Tuning an antibody against a bacterial MerR-type domain

The target, a bacterial HTH MerR-type domain-containing protein or one domain of it: MKIDLENSNRLYYSIKEVATHFGVNESLLRFWETEFNIINPRKTDGGARQYTKKNIEDIAVVYHLVKEKGLTLEGARQTLKQRKDEETRKVQVIQKLEQIKKELEDLEREFDSSFD

The starting antibody Fv: VH: EVQLQQSGAELVKAGASVKLSCPASGLDFANYNMHWVKQRPEQGLEWIGRIFPSFRSTKFDPKFQGKATITADTSSNTAYLQLSSLTSEDTAVYYCARDDDEGNYYWGQGTTLTVSS VL: DIQMTQSSSSFSVSLGDRVTITCKATEDIDNELAWYQQKPGSAPRLLISGASTLQTGVPSRFSGSGSGKDYTLSITSLQTEDVATYYCQQDKGGTLTFGGGTKLEIK

The prefixes H: and L: mark the antibody's heavy and light chains, and residues without a prefix belong to the target. Numbering runs sequentially along each chain. All structures and outcomes here were computed, not measured by experiment.

The site centered on a helical stretch of the target. Leu28, Phe31 and Trp32 joined Val66 and Leu73 in a hydrophobic patch, covered at the start by H:Phe52 and H:Phe55. Alongside it, Asn25, Glu26, Ser27 and Arg30 formed a polar edge facing CDR-H1 and CDR-H3, while Glu35 paired with H:Arg50. The light chain met a strand-and-loop region, where L:Glu32 made salt bridges with Lys43 and Arg49, and L:Asn31 hydrogen-bonded to the Asp45 backbone.

1. If H:asparagine 31 was changed to aspartate, binding was predicted to be far better. The asparagine's backbone had hydrogen-bonded to Ser27, and the aspartate's reached Asn25 as well. Nearby, H:Asp99 gained a hydrogen bond to Ser27, while H:Asp101 lost its bond to that residue's backbone and its close approach to the like-charged Glu26. The benefit may have come from this resettling of the polar edge. The candidate became the best design so far.

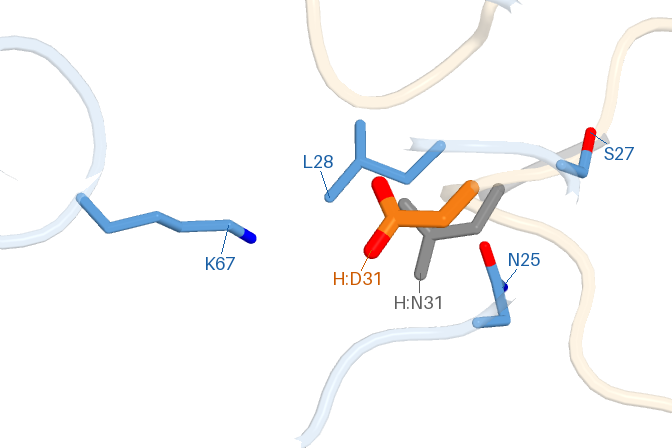
H:asparagine 31 (gray) to aspartate (orange), with the target's Asn25, Ser27, Leu28 and Lys67 in blue. In every panel, a dashed line is a polar contact in that particular model; the text counts only contacts that most of the models share.

2. The variant with H:arginine 50 to leucine and L:glycine 93 to asparagine was expected to bind far less strongly. Leucine could not keep the arginine's salt bridge with Glu35, and asparagine added bulk where glycine had only grazed Thr34. No reliable binding arrangement emerged, so either substitution could have been responsible.

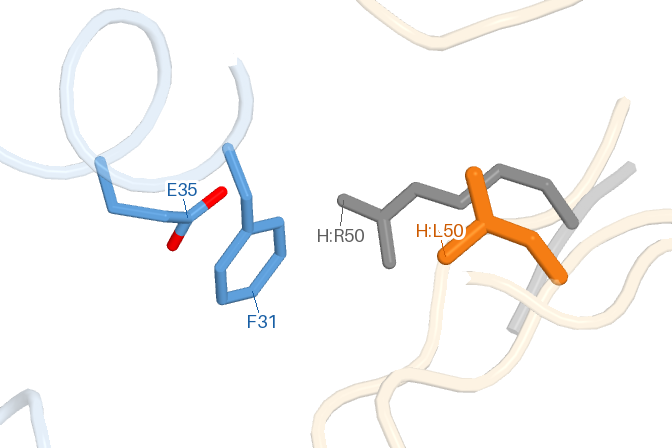
H:arginine 50 to leucine, beside the target's Phe31 and Glu35.

3. As long as it carried H:aspartate 31 to isoleucine and H:arginine 50 to lysine, the binder was predicted to fall far short of the best design so far. Isoleucine brought a branched, greasy side chain to the position beside Asn25 and Ser27, while lysine offered Glu35 the same charge with less reach. The complex was too uncertain to show which mattered.

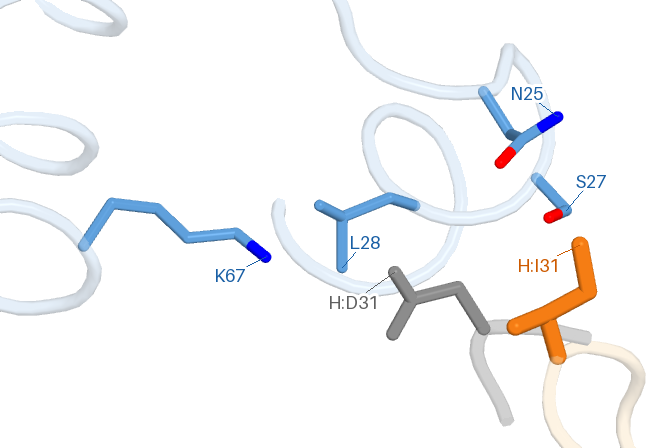
H:aspartate 31 to isoleucine, with the target's Asn25, Ser27, Leu28 and Lys67.

4. What H:aspartate 31 to histidine and H:aspartate 99 to methionine produced was much weaker predicted binding. Both aspartates had hydrogen-bonded to Ser27, the first through its backbone. Two larger side chains without negative charge may have disrupted that network, although the antibody could not be placed dependably enough to tell.

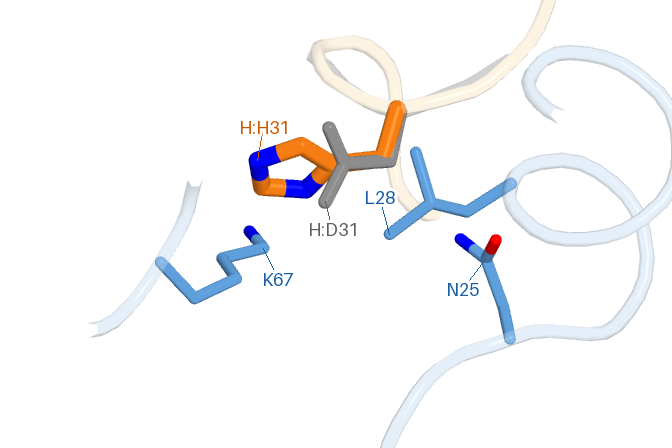
H:aspartate 31 to histidine, overlaid on the earlier design's pose near the target's Asn25, Leu28 and Lys67.

5. Computationally, the binder carrying H:phenylalanine 52 to tyrosine and L:glutamate 32 to alanine bound far less favorably than the best design so far. Tyrosine added a hydroxyl to a ring that had rested against Leu28 and Phe31, and alanine removed the charge that paired with Lys43 and Arg49. Both were plausible costs, but the new contacts remained unresolved.

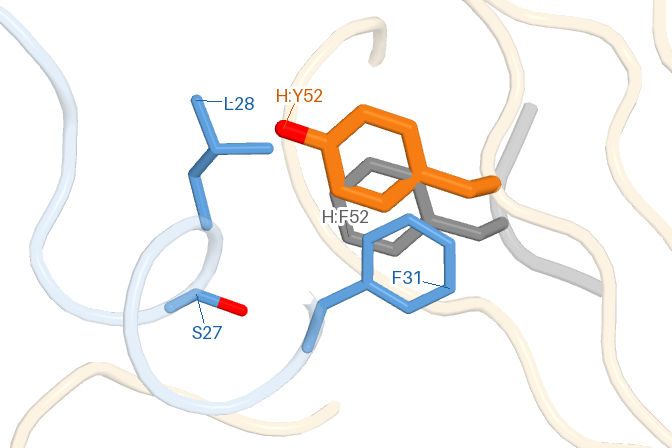
H:phenylalanine 52 to tyrosine, with the target's Ser27, Leu28 and Phe31.

6. Once H:arginine 50 to lysine and H:aspartate 101 to threonine were introduced, the modelled interaction stayed about the same. Lysine lost the Glu35 salt bridge and only brushed Thr34. Threonine still lay against Glu26, but H:100 and H:101 both lost their backbone hydrogen bonds to Arg30. A new bond from L:Thr53 to the Gly46 backbone may have compensated. The pair was not kept, though it suggested that isoleucine had been the likelier problem in candidate 3.

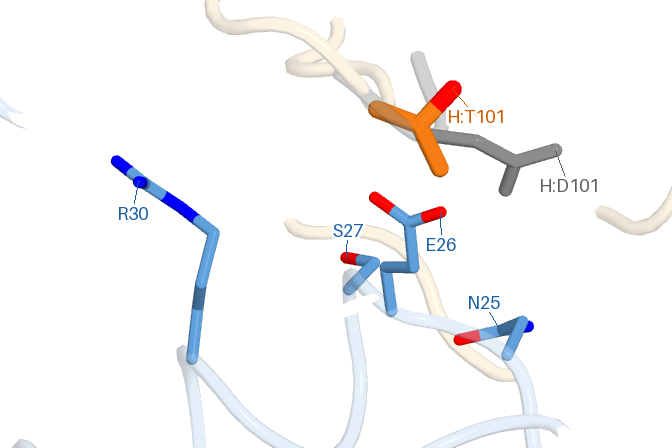
H:aspartate 101 to threonine, with the target's Asn25, Glu26, Ser27 and Arg30.

7. If H:phenylalanine 52 to leucine was combined with L:glycine 50 to leucine, binding was expected to be far poorer. The first substitution took an aromatic ring away from Leu28 and Phe31. The second may have crowded Asp45, Gly46 and Gly47, which the glycine had just skimmed. Without a trustworthy complex, neither explanation could be singled out.

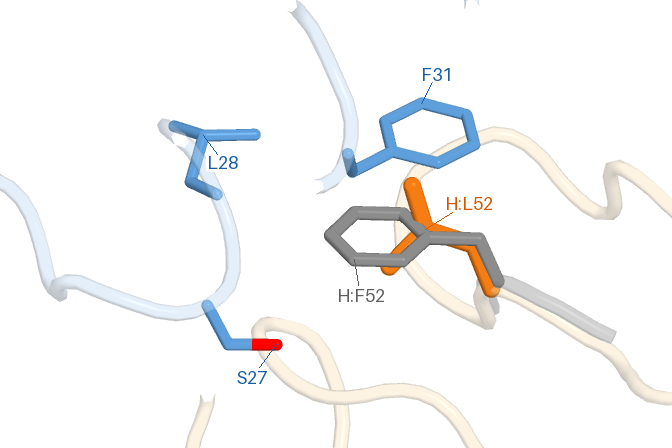
H:phenylalanine 52 to leucine, overlaid on the earlier design's pose near the target's Ser27, Leu28 and Phe31.

8. The variant with H:aspartate 31 to asparagine and L:asparagine 31 to lysine was predicted to bind less strongly. The lysine preserved the contacts with Asp45, but the restored H:Asn31 lost the backbone bonds to Asn25 and Ser27. Gains elsewhere, including a salt bridge from H:Lys59 to Glu35, apparently did not make up the difference. Together with candidate 1, this pointed to a preference for aspartate at H:31.

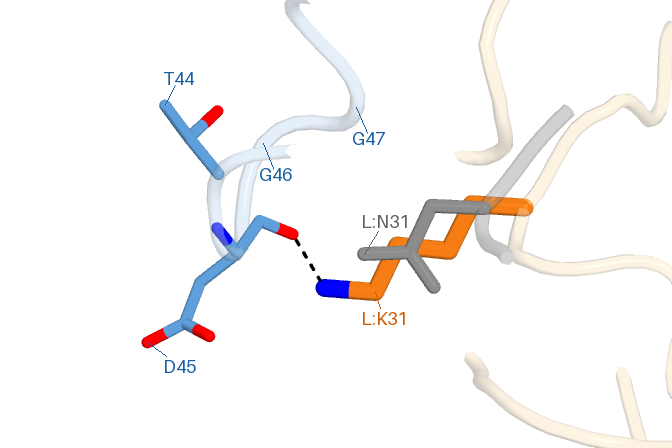
L:asparagine 31 to lysine, with the target's Thr44, Asp45, Gly46 and Gly47.

9. With L:aspartate 30 to serine included, the binder was expected to track the best design so far closely. A salt bridge with Lys43 gave way to simple packing, while L:Glu32 no longer sat close to the like-charged Glu33. The lost attraction and the eased repulsion may have cancelled out. The aspartate stayed.

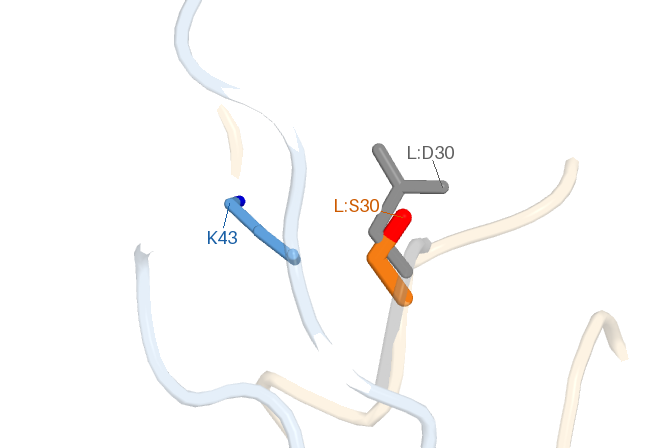
L:aspartate 30 to serine, beside the target's Lys43.

10. Together, H:aspartate 101 to glutamate and L:asparagine 31 to serine produced tighter predicted binding. The longer glutamate kept the backbone bond to Arg30 and added a hydrogen bond to the Glu26 backbone, despite their like charges. Serine still bonded to the Asp45 backbone, with less packing. Around them, H:Asp99 gained a salt bridge with Arg30, H:Asn33 bonded to Ser27, and H:Arg50 settled against Phe31. Neither substitution was tested alone, and both entered the best design so far.

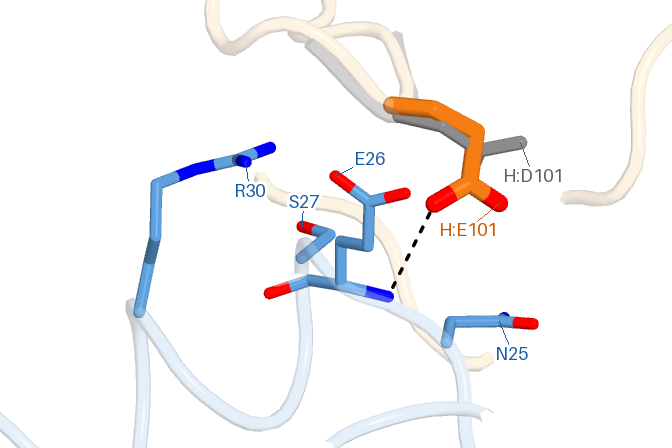
H:aspartate 101 to glutamate, with the target's Asn25, Glu26, Ser27 and Arg30.

11. Computationally, the updated binder carrying L:aspartate 30 to serine bound comparably to the best design so far. Here the aspartate had merely leaned on Lys43, and serine made glancing contacts from Lys43 to Gly47. The charge at L:30 again seemed dispensable, and the substitution was not adopted.

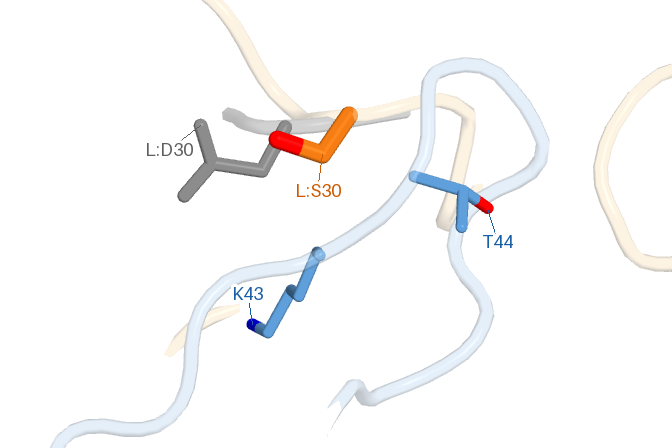
L:aspartate 30 to serine, beside the target's Lys43 and Thr44.

12. Once L:glutamate 32 to tyrosine and L:glycine 93 to serine were introduced, the modelled interaction weakened sharply. Tyrosine could not replace the salt bridges with Lys43 and Arg49, whereas the glycine had hardly engaged Thr34. That made the lost charge a natural suspect, but no convincing complex was found and the serine could not be cleared.

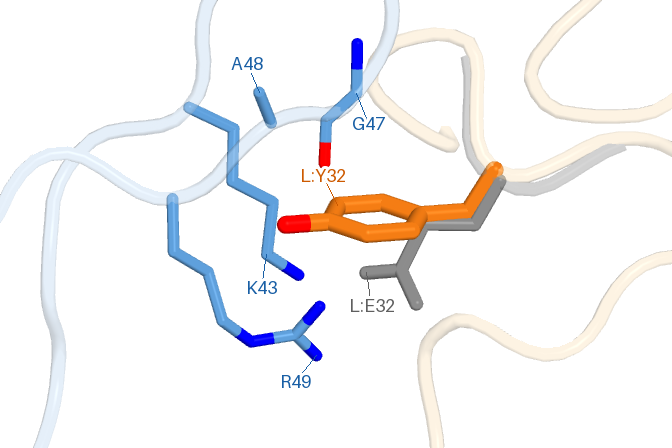
L:glutamate 32 to tyrosine, overlaid on the earlier design's pose near the target's Lys43, Gly47, Ala48 and Arg49.

13. If H:phenylalanine 52 to tyrosine was paired with H:aspartate 100 to valine, binding was predicted to be far poorer. Tyrosine still lay against Leu28 and Phe31, but valine lost the backbone bond to Arg30 and found no lasting partner. Hydrogen bonds from H:Asn33 and H:Asp99 to Ser27, and from H:Glu101 to Glu26, also vanished. This suggested a disturbed CDR-H3, without ruling out a cost from the tyrosine.

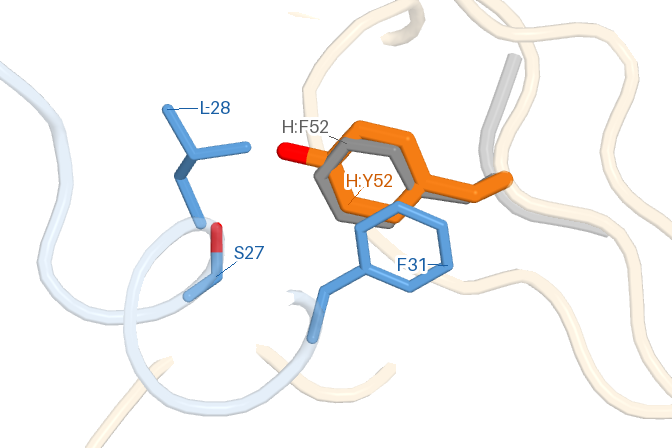
H:phenylalanine 52 to tyrosine, beside the target's Ser27, Leu28 and Phe31.

14. The variant with H:glutamate 101 to aspartate and L:glutamate 32 to alanine was expected to bind much less strongly. Aspartate gave up the Glu26 contacts and formed a salt bridge with Arg30, while H:Asp99 lost its own. Alanine let go of Lys43 and Arg49. Every candidate lacking L:Glu32 had now fared badly, implying that its charge mattered, although each carried a second substitution.

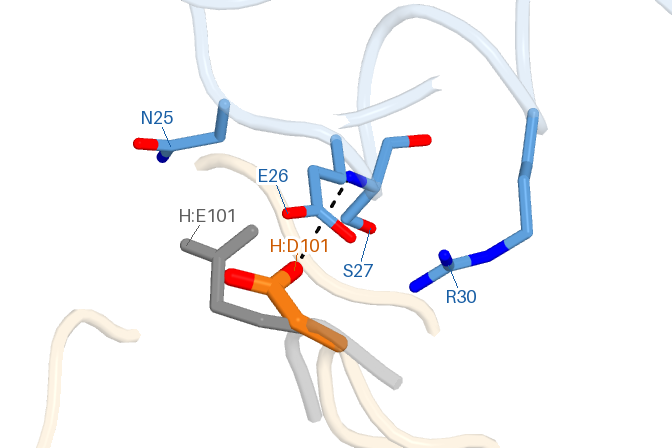
H:glutamate 101 to aspartate, with the target's Asn25, Glu26, Ser27 and Arg30.

15. As long as H:aspartate 100 to leucine was included, the binder was predicted to underperform the best design so far. Leucine lost the backbone bond to Arg30 and made no stable contact. H:Glu101 also lost its hydrogen bonds to Glu26 and Arg30, and H:Asn33 its bond to Ser27, though H:Asp31 gained a salt bridge with Lys67. The resemblance to candidate 13 suggested that aspartate supported a loop shape that hydrophobic residues did not.

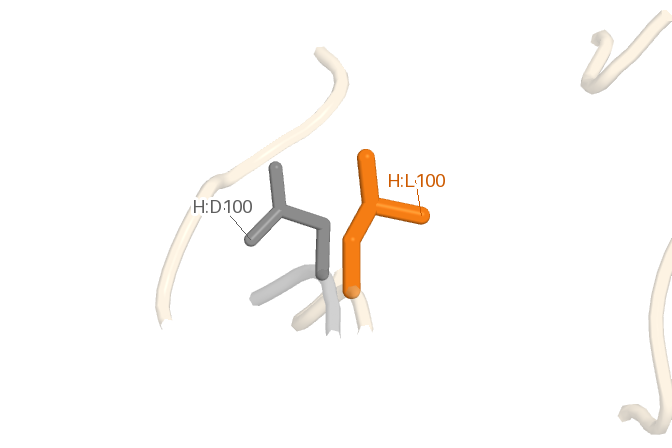
H:aspartate 100 to leucine, with no target residue near enough to be drawn.

16. What H:asparagine 33 to phenylalanine and L:aspartate 30 to serine produced was tighter computed binding. Phenylalanine traded a hydrogen bond to Ser27 for packing against Arg30 and Phe31, whose flat groups make good neighbors for an aromatic ring. H:Asp28 and H:Glu101 gained contacts with Asn25, and H:Phe52 with Ser27. Serine rested on Lys43 as aspartate had. Since it was neutral alone on the same background in candidate 11, phenylalanine probably supplied the gain. Both joined the best design so far.

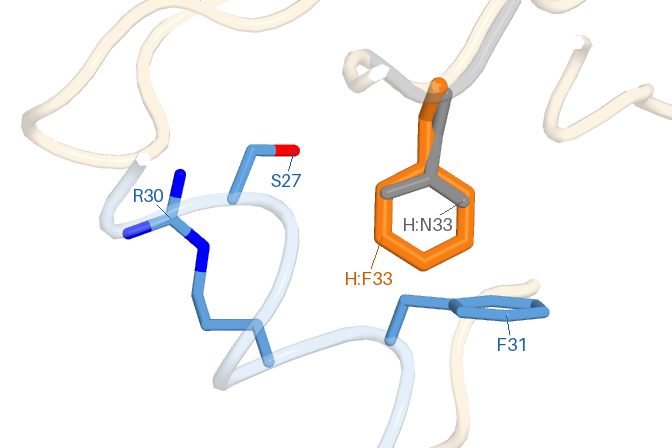
H:asparagine 33 to phenylalanine, with the target's Ser27, Arg30 and Phe31.

17. Computationally, the binder carrying H:aspartate 99 to tyrosine bound far less favorably than the best design so far. Aspartate had linked Ser27 and Arg30 through a hydrogen bond and a salt bridge. Tyrosine touched and hydrogen-bonded to Arg30 but lost Ser27 and the charge pairing, and the H:Asp100 backbone released Arg30. The position seemed to need a small acid.

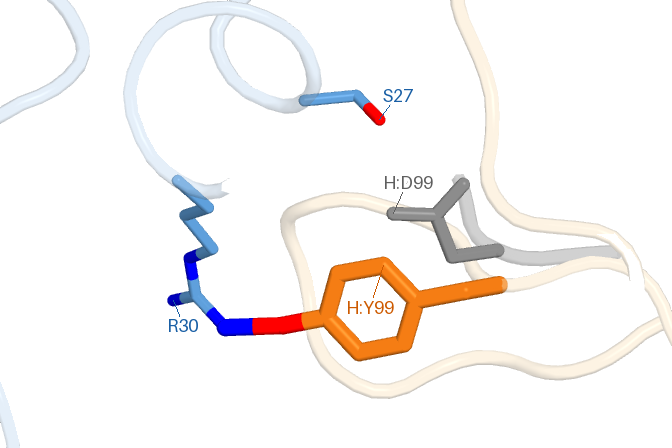
H:aspartate 99 to tyrosine, beside the target's Ser27 and Arg30.

18. Once H:phenylalanine 33 to glutamate and L:glycine 93 to leucine were introduced, the predicted interaction weakened. Glutamate only grazed Ser27 and Phe31 and formed no salt bridge with Arg30, while leucine remained as marginal to Thr34 as glycine had been. Losing the ring's packing against Arg30 and Phe31 was a plausible cause, though the substitutions were not separated.

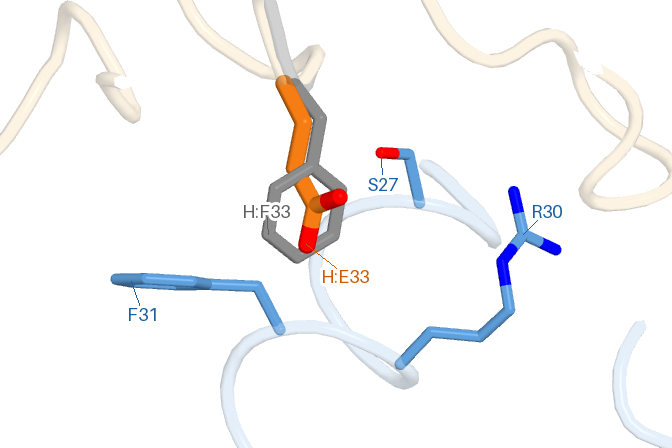
H:phenylalanine 33 to glutamate, with the target's Ser27, Arg30 and Phe31.

The best design overall was candidate 16: VH: EVQLQQSGAELVKAGASVKLSCPASGLDFADYFMHWVKQRPEQGLEWIGRIFPSFRSTKFDPKFQGKATITADTSSNTAYLQLSSLTSEDTAVYYCARDDEEGNYYWGQGTTLTVSS VL: DIQMTQSSSSFSVSLGDRVTITCKATEDISSELAWYQQKPGSAPRLLISGASTLQTGVPSRFSGSGSGKDYTLSITSLQTEDVATYYCQQDKGGTLTFGGGTKLEIK

It differed from the start by carrying H:Asp31, H:Phe33, H:Glu101, L:Ser30 and L:Ser31. Its predicted binding was far better than that of the starting antibody, and its interface was modelled with confidence.

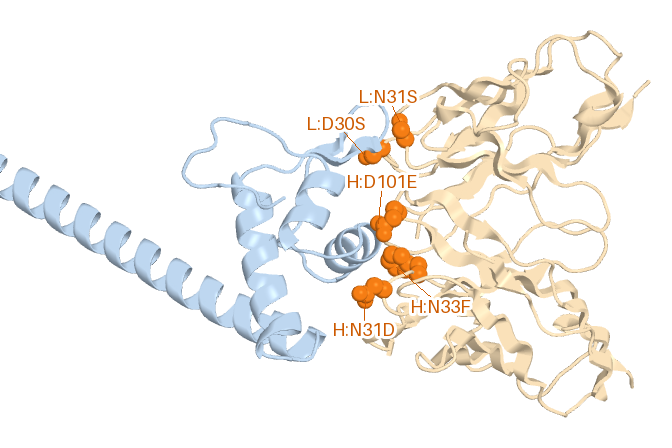
The final complex, with the target pale blue, the antibody pale orange and the side chains that differ from the start as orange spheres.

Against this target, the predictions favor aromatic rings over the hydrophobic patch, with acidic residues alongside. H:Phe33, H:Phe52 and H:Phe55 gathered around Phe31, with H:Phe55 extending to Trp32, Val66 and Leu73. The evidence was clearest for H:Phe33, since H:Phe52 was replaced only in pairs and H:Phe55 never was.

Along the polar edge, they favor aspartate at H:31 beside Asn25, aspartate at H:99 to link Ser27 and Arg30, and aspartate at H:100, whose backbone met Arg30. Glutamate at H:101 and serine at L:31 were favored as a pair. L:32 appears to need an acid facing Lys43 and Arg49, whereas L:30 accepted aspartate or serine. Arginine at H:50 suited Glu35, though lysine was tolerated in one combination.

The predictions argue against putting bulky or hydrophobic residues in place of the aspartates at H:31, H:99 and H:100, neutralizing L:32, or exchanging the ring at H:33 for an acid merely because Arg30 lies nearby.